# Nanobody substitutions against 4a-hydroxytetrahydrobiopterin dehydratase

The target is 4a-hydroxytetrahydrobiopterin dehydratase from Burkholderiales.

Target sequence: MNAPHTSCDQHARVPVLDITAIATHLNRVPQWKIEDERLTRSFHFSTAAEAAVFVNRVAAMAESCNHHPRVDWWKRDVTLELYTHKSNGLTVRDFEFAETCDPLSEAIA

Starting nanobody, numbered sequentially like the target: QVQLQESGGGLVQPGGSLRLSCAASGSAVSTLIMGWYRQPPGKQREWVATIRSRDITDYADSVKGRFAISRDNAKNTVYLQMNDLKPEDTAVYYCNAIKGRPLSWGQGTQVTVSS

All structures and binding outcomes here come from computational prediction rather than measurement.

## N to D at position 96, G to A at position 100

These CDR3 substitutions are expected to hurt relative to the starting nanobody, the first parent. Binder N96 packs against I19 in a target helix, while binder G100 only grazes target L26 and I34. The mutant has no reliable pose, but a negative charge beside a hydrophobic side chain is a plausible cost.

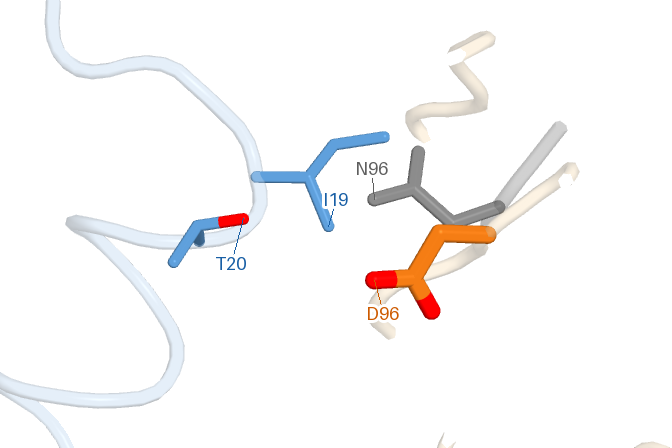
N to D at position 96 near target I19 and T20, with old side chains gray, new ones orange and target residues blue. Each close-up shows one of several predicted models, with close polar atoms joined by dashes; the text follows the consensus of the predictions, so the two can differ.

## K to Y at position 99, R to K at position 101, L to G at position 103

This CDR3 mutant scores below the parent and cannot be placed confidently. Binder K99 has little contact to lose, but R101 hydrogen-bonds to the target backbone at L26, V29, P30 and W32, and L103 covers target I19, T20 and A23. Lysine probably cannot reproduce arginine's spread of hydrogen bonds, and glycine has no side chain to pack.

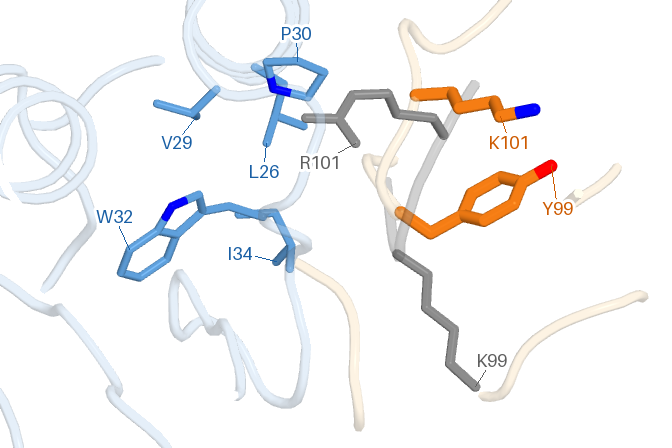
R to K at position 101 and K to Y at position 99, with target L26, V29, P30, W32 and I34.

## G to H at position 100, L to M at position 103

Predicted binding is improved, and this mutant becomes the parent. Histidine rests against target K33, which glycine did not reach, while methionine covers the same helix residues as leucine. Binder T31 gains a backbone hydrogen bond with target D36, and binder K99 a salt bridge with target E35, although framework Y37 loses hold of target D18. The added contacts may outweigh that loss.

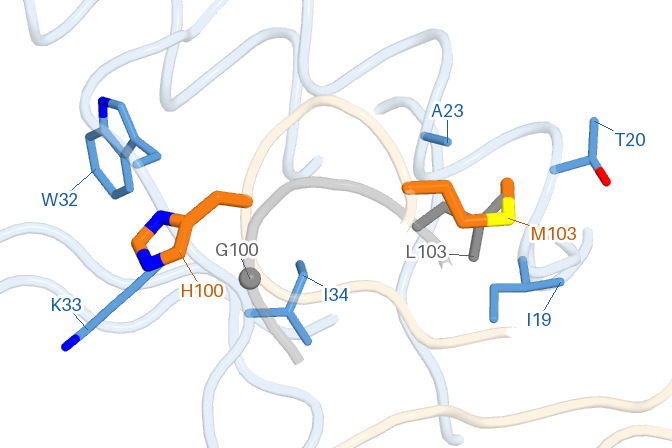
L to M at position 103 and G to H at position 100, with target I19, T20, A23, K33 and I34.

## T to I at position 31, G to R at position 35, R to K at position 52

The combination is predicted to be severely damaging, leaving no trustworthy pose. In CDR1, T31 hydrogen-bonds to target E35 through a side chain that isoleucine cannot mimic, and arginine at 35 may crowd target I19. In CDR2, R52 forms a salt bridge with target E37 and a hydrogen bond to the target N88 backbone. Any of the three substitutions could be responsible.

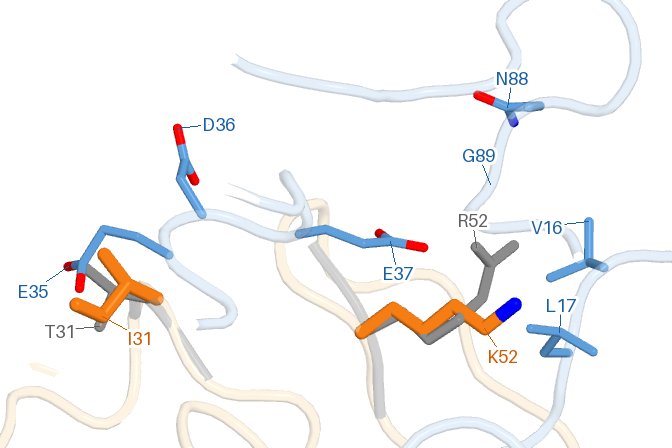
R to K at position 52 and T to I at position 31, laid onto the parent's pose near target E35, D36, E37 and N88.

## G to W at position 35, I to Y at position 98

This pair comes out far behind in the prediction, with no dependable pose. Binder G35 lies just beside target I19, and I98 in CDR3 fits against target I19, I22, A23 and L26. Two large aromatic rings probably demand more room than this helix face offers.

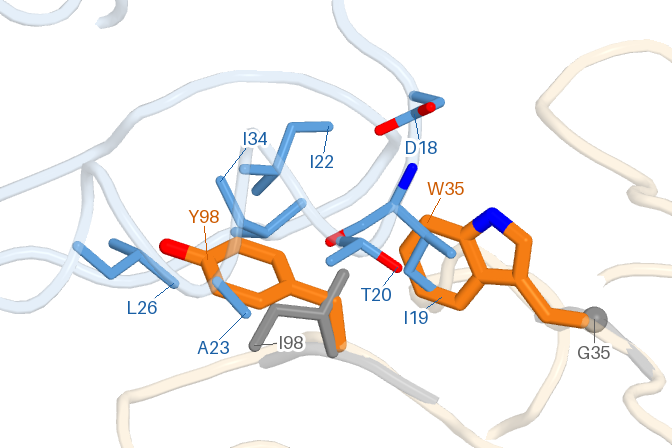
I to Y at position 98 and G to W at position 35, laid onto the parent's pose near target I19, I22, A23 and L26.

## I to M at position 33, I to Q at position 56

The substitutions are predicted to be advantageous, and both are carried forward. In CDR1, the longer, flexible methionine keeps isoleucine's contacts with target I19 and E37 and also reaches I22. In CDR2, glutamine turns a glancing contact with target N88 into a hydrogen bond. Each suits its surroundings, so the credit cannot be divided.

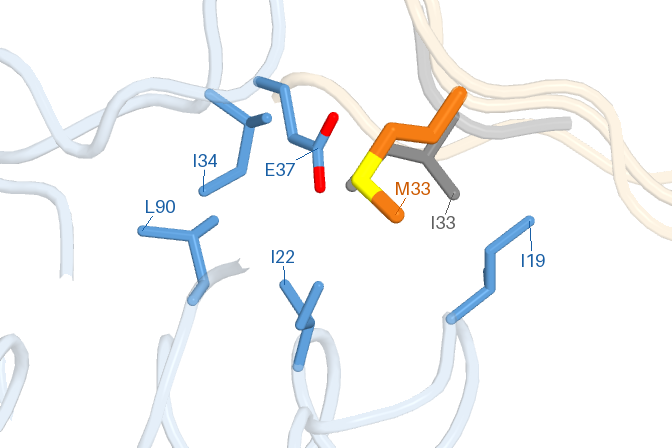
I to M at position 33, with target I19, I22, I34 and E37.

## M to I at position 33, M to Q at position 103

The mutant scores below the new parent. Isoleucine at 33 trades target I22 for I34. Glutamine at 103 hydrogen-bonds to target T20 and touches I19 and A23, but framework Y37 stops packing on T20. Burying an amide against this largely nonpolar patch may cost more than the hydrogen bond returns.

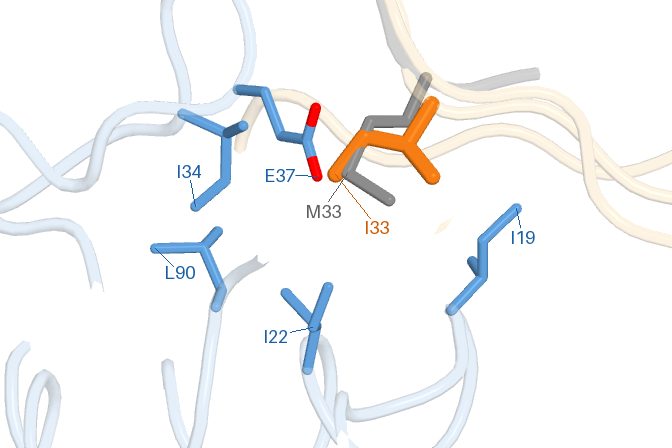
M to I at position 33, with target I19, I22, I34 and E37.

## R to H at position 54, H to I at position 100, R to Q at position 101

Predicted binding is reduced. In the parent, R54 of CDR2 forms a salt bridge with target D36, H100 packs on target K33, and R101 lies against target L26 and P30. None of the replacements holds a steady contact, which probably explains the drop even though framework Y37 regains target D18.

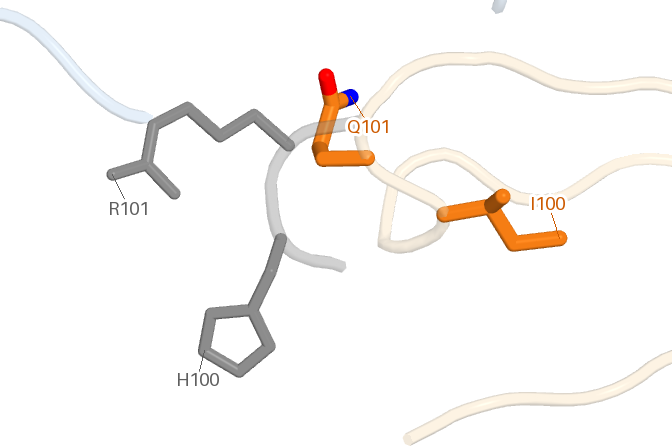
R to Q at position 101 and H to I at position 100, with the parent laid onto the new pose and no target residue near enough to draw.

## S to N at position 53, H to D at position 100, M to L at position 103

This mutant comes out far ahead in the prediction and becomes the parent. Aspartate at 100 keeps the packing on target K33 and adds a hydrogen bond to the target I34 backbone. Its negative charge may also suit the neighboring lysine. In CDR2, asparagine packs on target E37, where serine bonded to that residue's backbone and touched D36. Leucine at 103 covers target T20 and A23 as methionine did.

Framework Y37 recovers its hydrogen bonds to target D18 and the I19 backbone, while binder T31 releases target E35 and D36. The gain may reflect better seating of the whole nanobody.

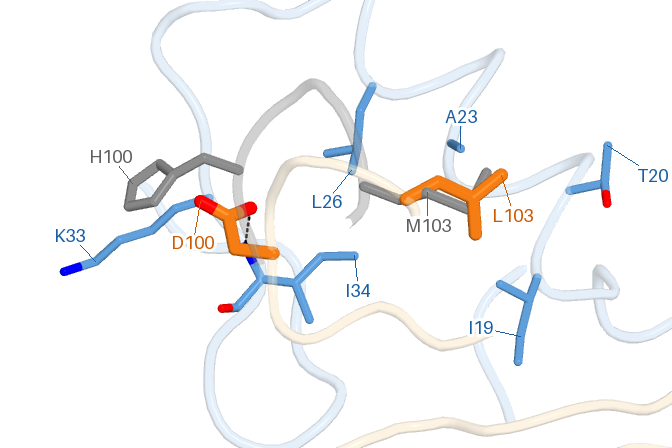
M to L at position 103 and H to D at position 100, with target T20, A23, K33 and I34.

## R to K at position 52, K to Q at position 99

These substitutions are expected to hurt badly. Lysine at 52 preserves the salt bridge with target E37 and the bond to the N88 backbone, losing only the packing on target V16. Binder position 99 skims target I34 with either residue. Arginine's broad, flat tip may fit better, but the contacts do not explain so large a drop.

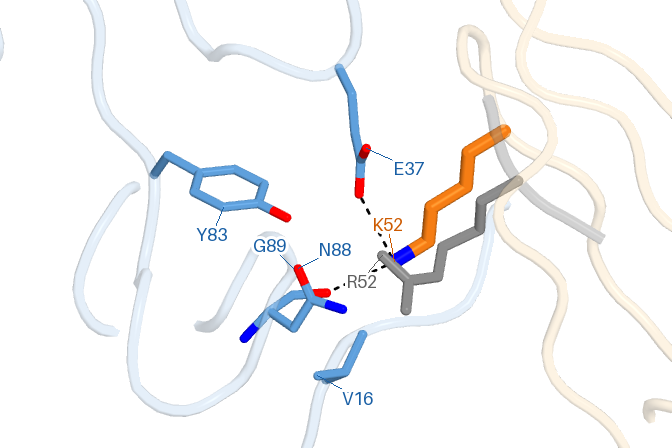
R to K at position 52, with target V16, E37, Y83 and N88.

## M to Y at position 34, K to Q at position 99, D to H at position 100

Predicted binding is greatly reduced. Binder position 34 in CDR1 remains marginal, and position 99 loses its faint contact. Histidine at 100 only brushes target L26 and K33, without aspartate's bond to the I34 backbone. Binder R101 also loses its bond to the target L26 backbone, and binder T50 and N96 leave target I19. These losses suggest a less favorable seating of CDR3, despite extra packing by I98.

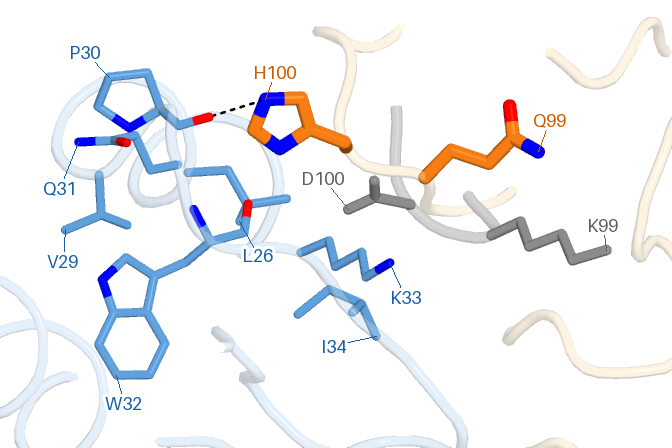
D to H at position 100 and K to Q at position 99, with target L26, W32, K33 and I34.

## R to K at position 52, D to H at position 100

The mutant scores far below the parent. Lysine again loses target V16, while histidine this time keeps both the K33 packing and the I34 backbone bond on the target. So small a contact change leaves the result largely unexplained, though losing the negative charge near K33 may contribute.

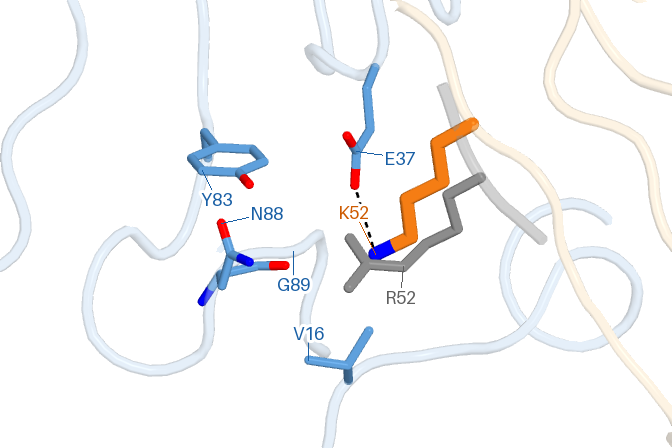
R to K at position 52, with target V16, E37 and N88.

## M to Y at position 34, R to K at position 52, D to H at position 100

This combination is predicted to be highly damaging. Tyrosine, like methionine, scarcely reaches target I19. Lysine loses both target V16 and the salt bridge with E37, and binder R54 loses its bridge to target D36. Histidine stays on target K33 and bonds to E35 and the I34 backbone, but these contacts apparently cannot offset the losses along the acidic loop.

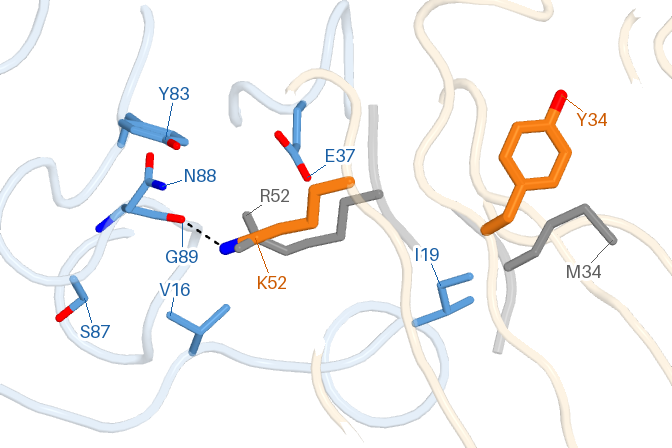
R to K at position 52 and M to Y at position 34, with target V16, I19, E37 and N88.

## R to N at position 52, N to Y at position 53

The prediction puts this CDR2 mutant far behind, with its pose uncertain. Both parent residues lie against target E37. Asparagine lacks arginine's reach and charge, and tyrosine may be too bulky beside the loop.

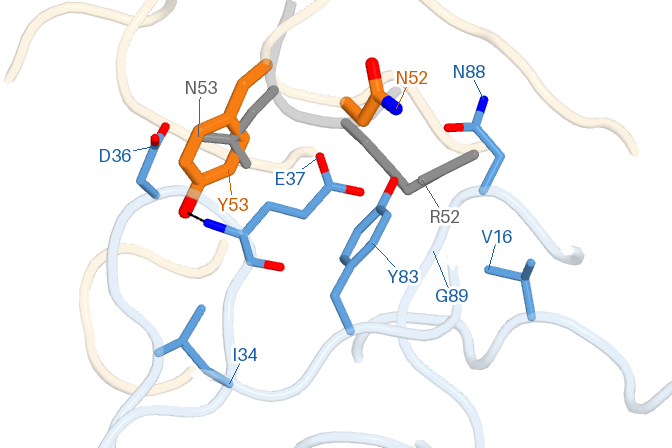
R to N at position 52 and N to Y at position 53, with target V16, D36, E37 and N88.

## T to N at position 31, M to I at position 33, K to L at position 99

Predicted binding falls sharply, and no convincing pose emerges. Binder T31 and K99 have little or no contact in the parent, whereas M33 packs on target I19 and I22. Losing methionine's reach may matter, but earlier designs hold a pose with isoleucine here, so that is unlikely to be the whole cause.

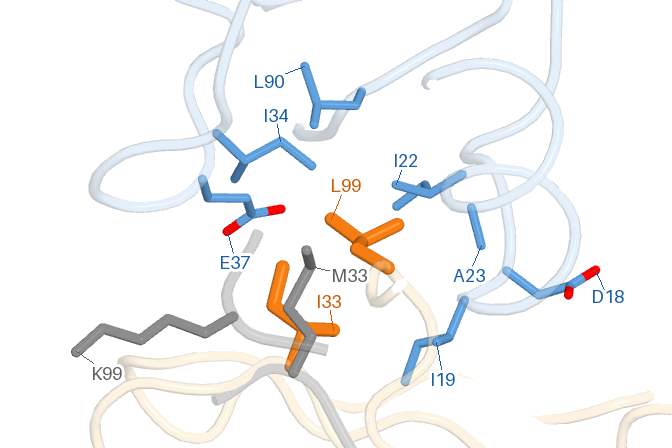
K to L at position 99 and M to I at position 33, laid onto the parent's pose near target I19, I22 and I34.

## R to N at position 54, I to A at position 98

This pair is expected to hurt greatly. Asparagine at 54 escapes the like charge of target R38 but forfeits the salt bridge with D36. Alanine touches target I22 in place of isoleucine's I19 and A23, and framework Y37 loses target D18. Both the missing charge and the reduced hydrophobic bulk are plausible causes.

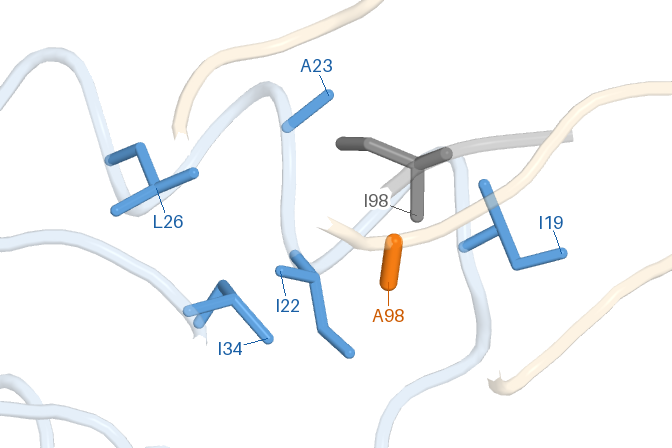
I to A at position 98, with target I19, I22, A23 and L26.

## G to S at position 35, N to Q at position 96

The mutant scores far below the parent. Serine, like glycine, only grazes target I19, while glutamine loses asparagine's packing there. The nanobody shifts, gaining contacts with target D36 but breaking the bonds from framework Y37 to target D18 and the I19 backbone. Even modest added bulk near I19 may disturb the fit.

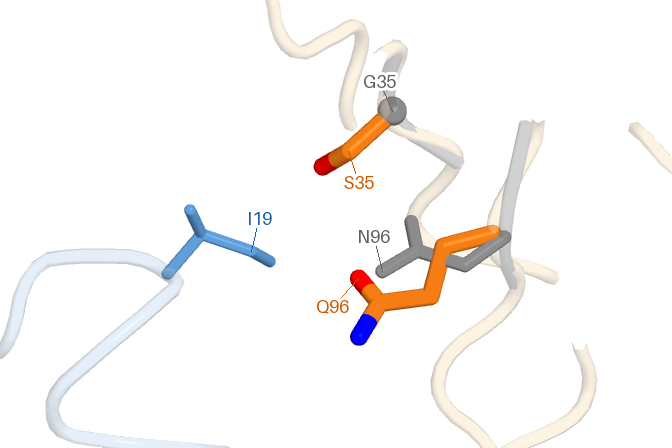
N to Q at position 96 and G to S at position 35 near target I19, with the parent laid onto the new pose.

## What the predictions favor

The best design scores far above the start and has a confidently predicted interface. It carries I to M at position 33, S to N at position 53, I to Q at position 56 and G to D at position 100.

Best design: QVQLQESGGGLVQPGGSLRLSCAASGSAVSTLMMGWYRQPPGKQREWVATIRNRDQTDYADSVKGRFAISRDNAKNTVYLQMNDLKPEDTAVYYCNAIKDRPLSWGQGTQVTVSS

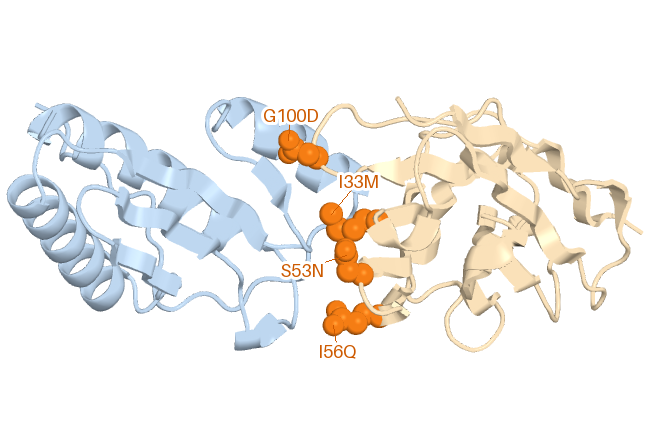
The final complex, with the target pale blue, the binder pale orange and side chains that differ from the start as orange spheres.

On the target helix bearing I19, T20, I22 and A23, the predictions favor medium-sized hydrophobic side chains: binder M33, I98 and L103. Binder T50 and N96 also pack on I19, with G35 leaving room beside it. Framework Y37 and W47, neither of which is varied, hold target D18.

Around the helix, the predictions favor well-placed polar groups. Binder R52 pairs with target E37 and reaches V16 and N88, N53 packs on E37, and R54 pairs with D36. Binder D100 lies against target K33 and bonds to the I34 backbone, while R101 bonds to the backbone of target L26, V29 and W32.

Because every mutant combines substitutions, the preference at any one position remains an inference. With that caution, the predictions argue against enlarging position 35, changing N96, making 98 much larger or smaller, putting glycine or glutamine at 103, giving up D100, or replacing the arginines at 52, 54 and 101, even where lysine would keep the charge.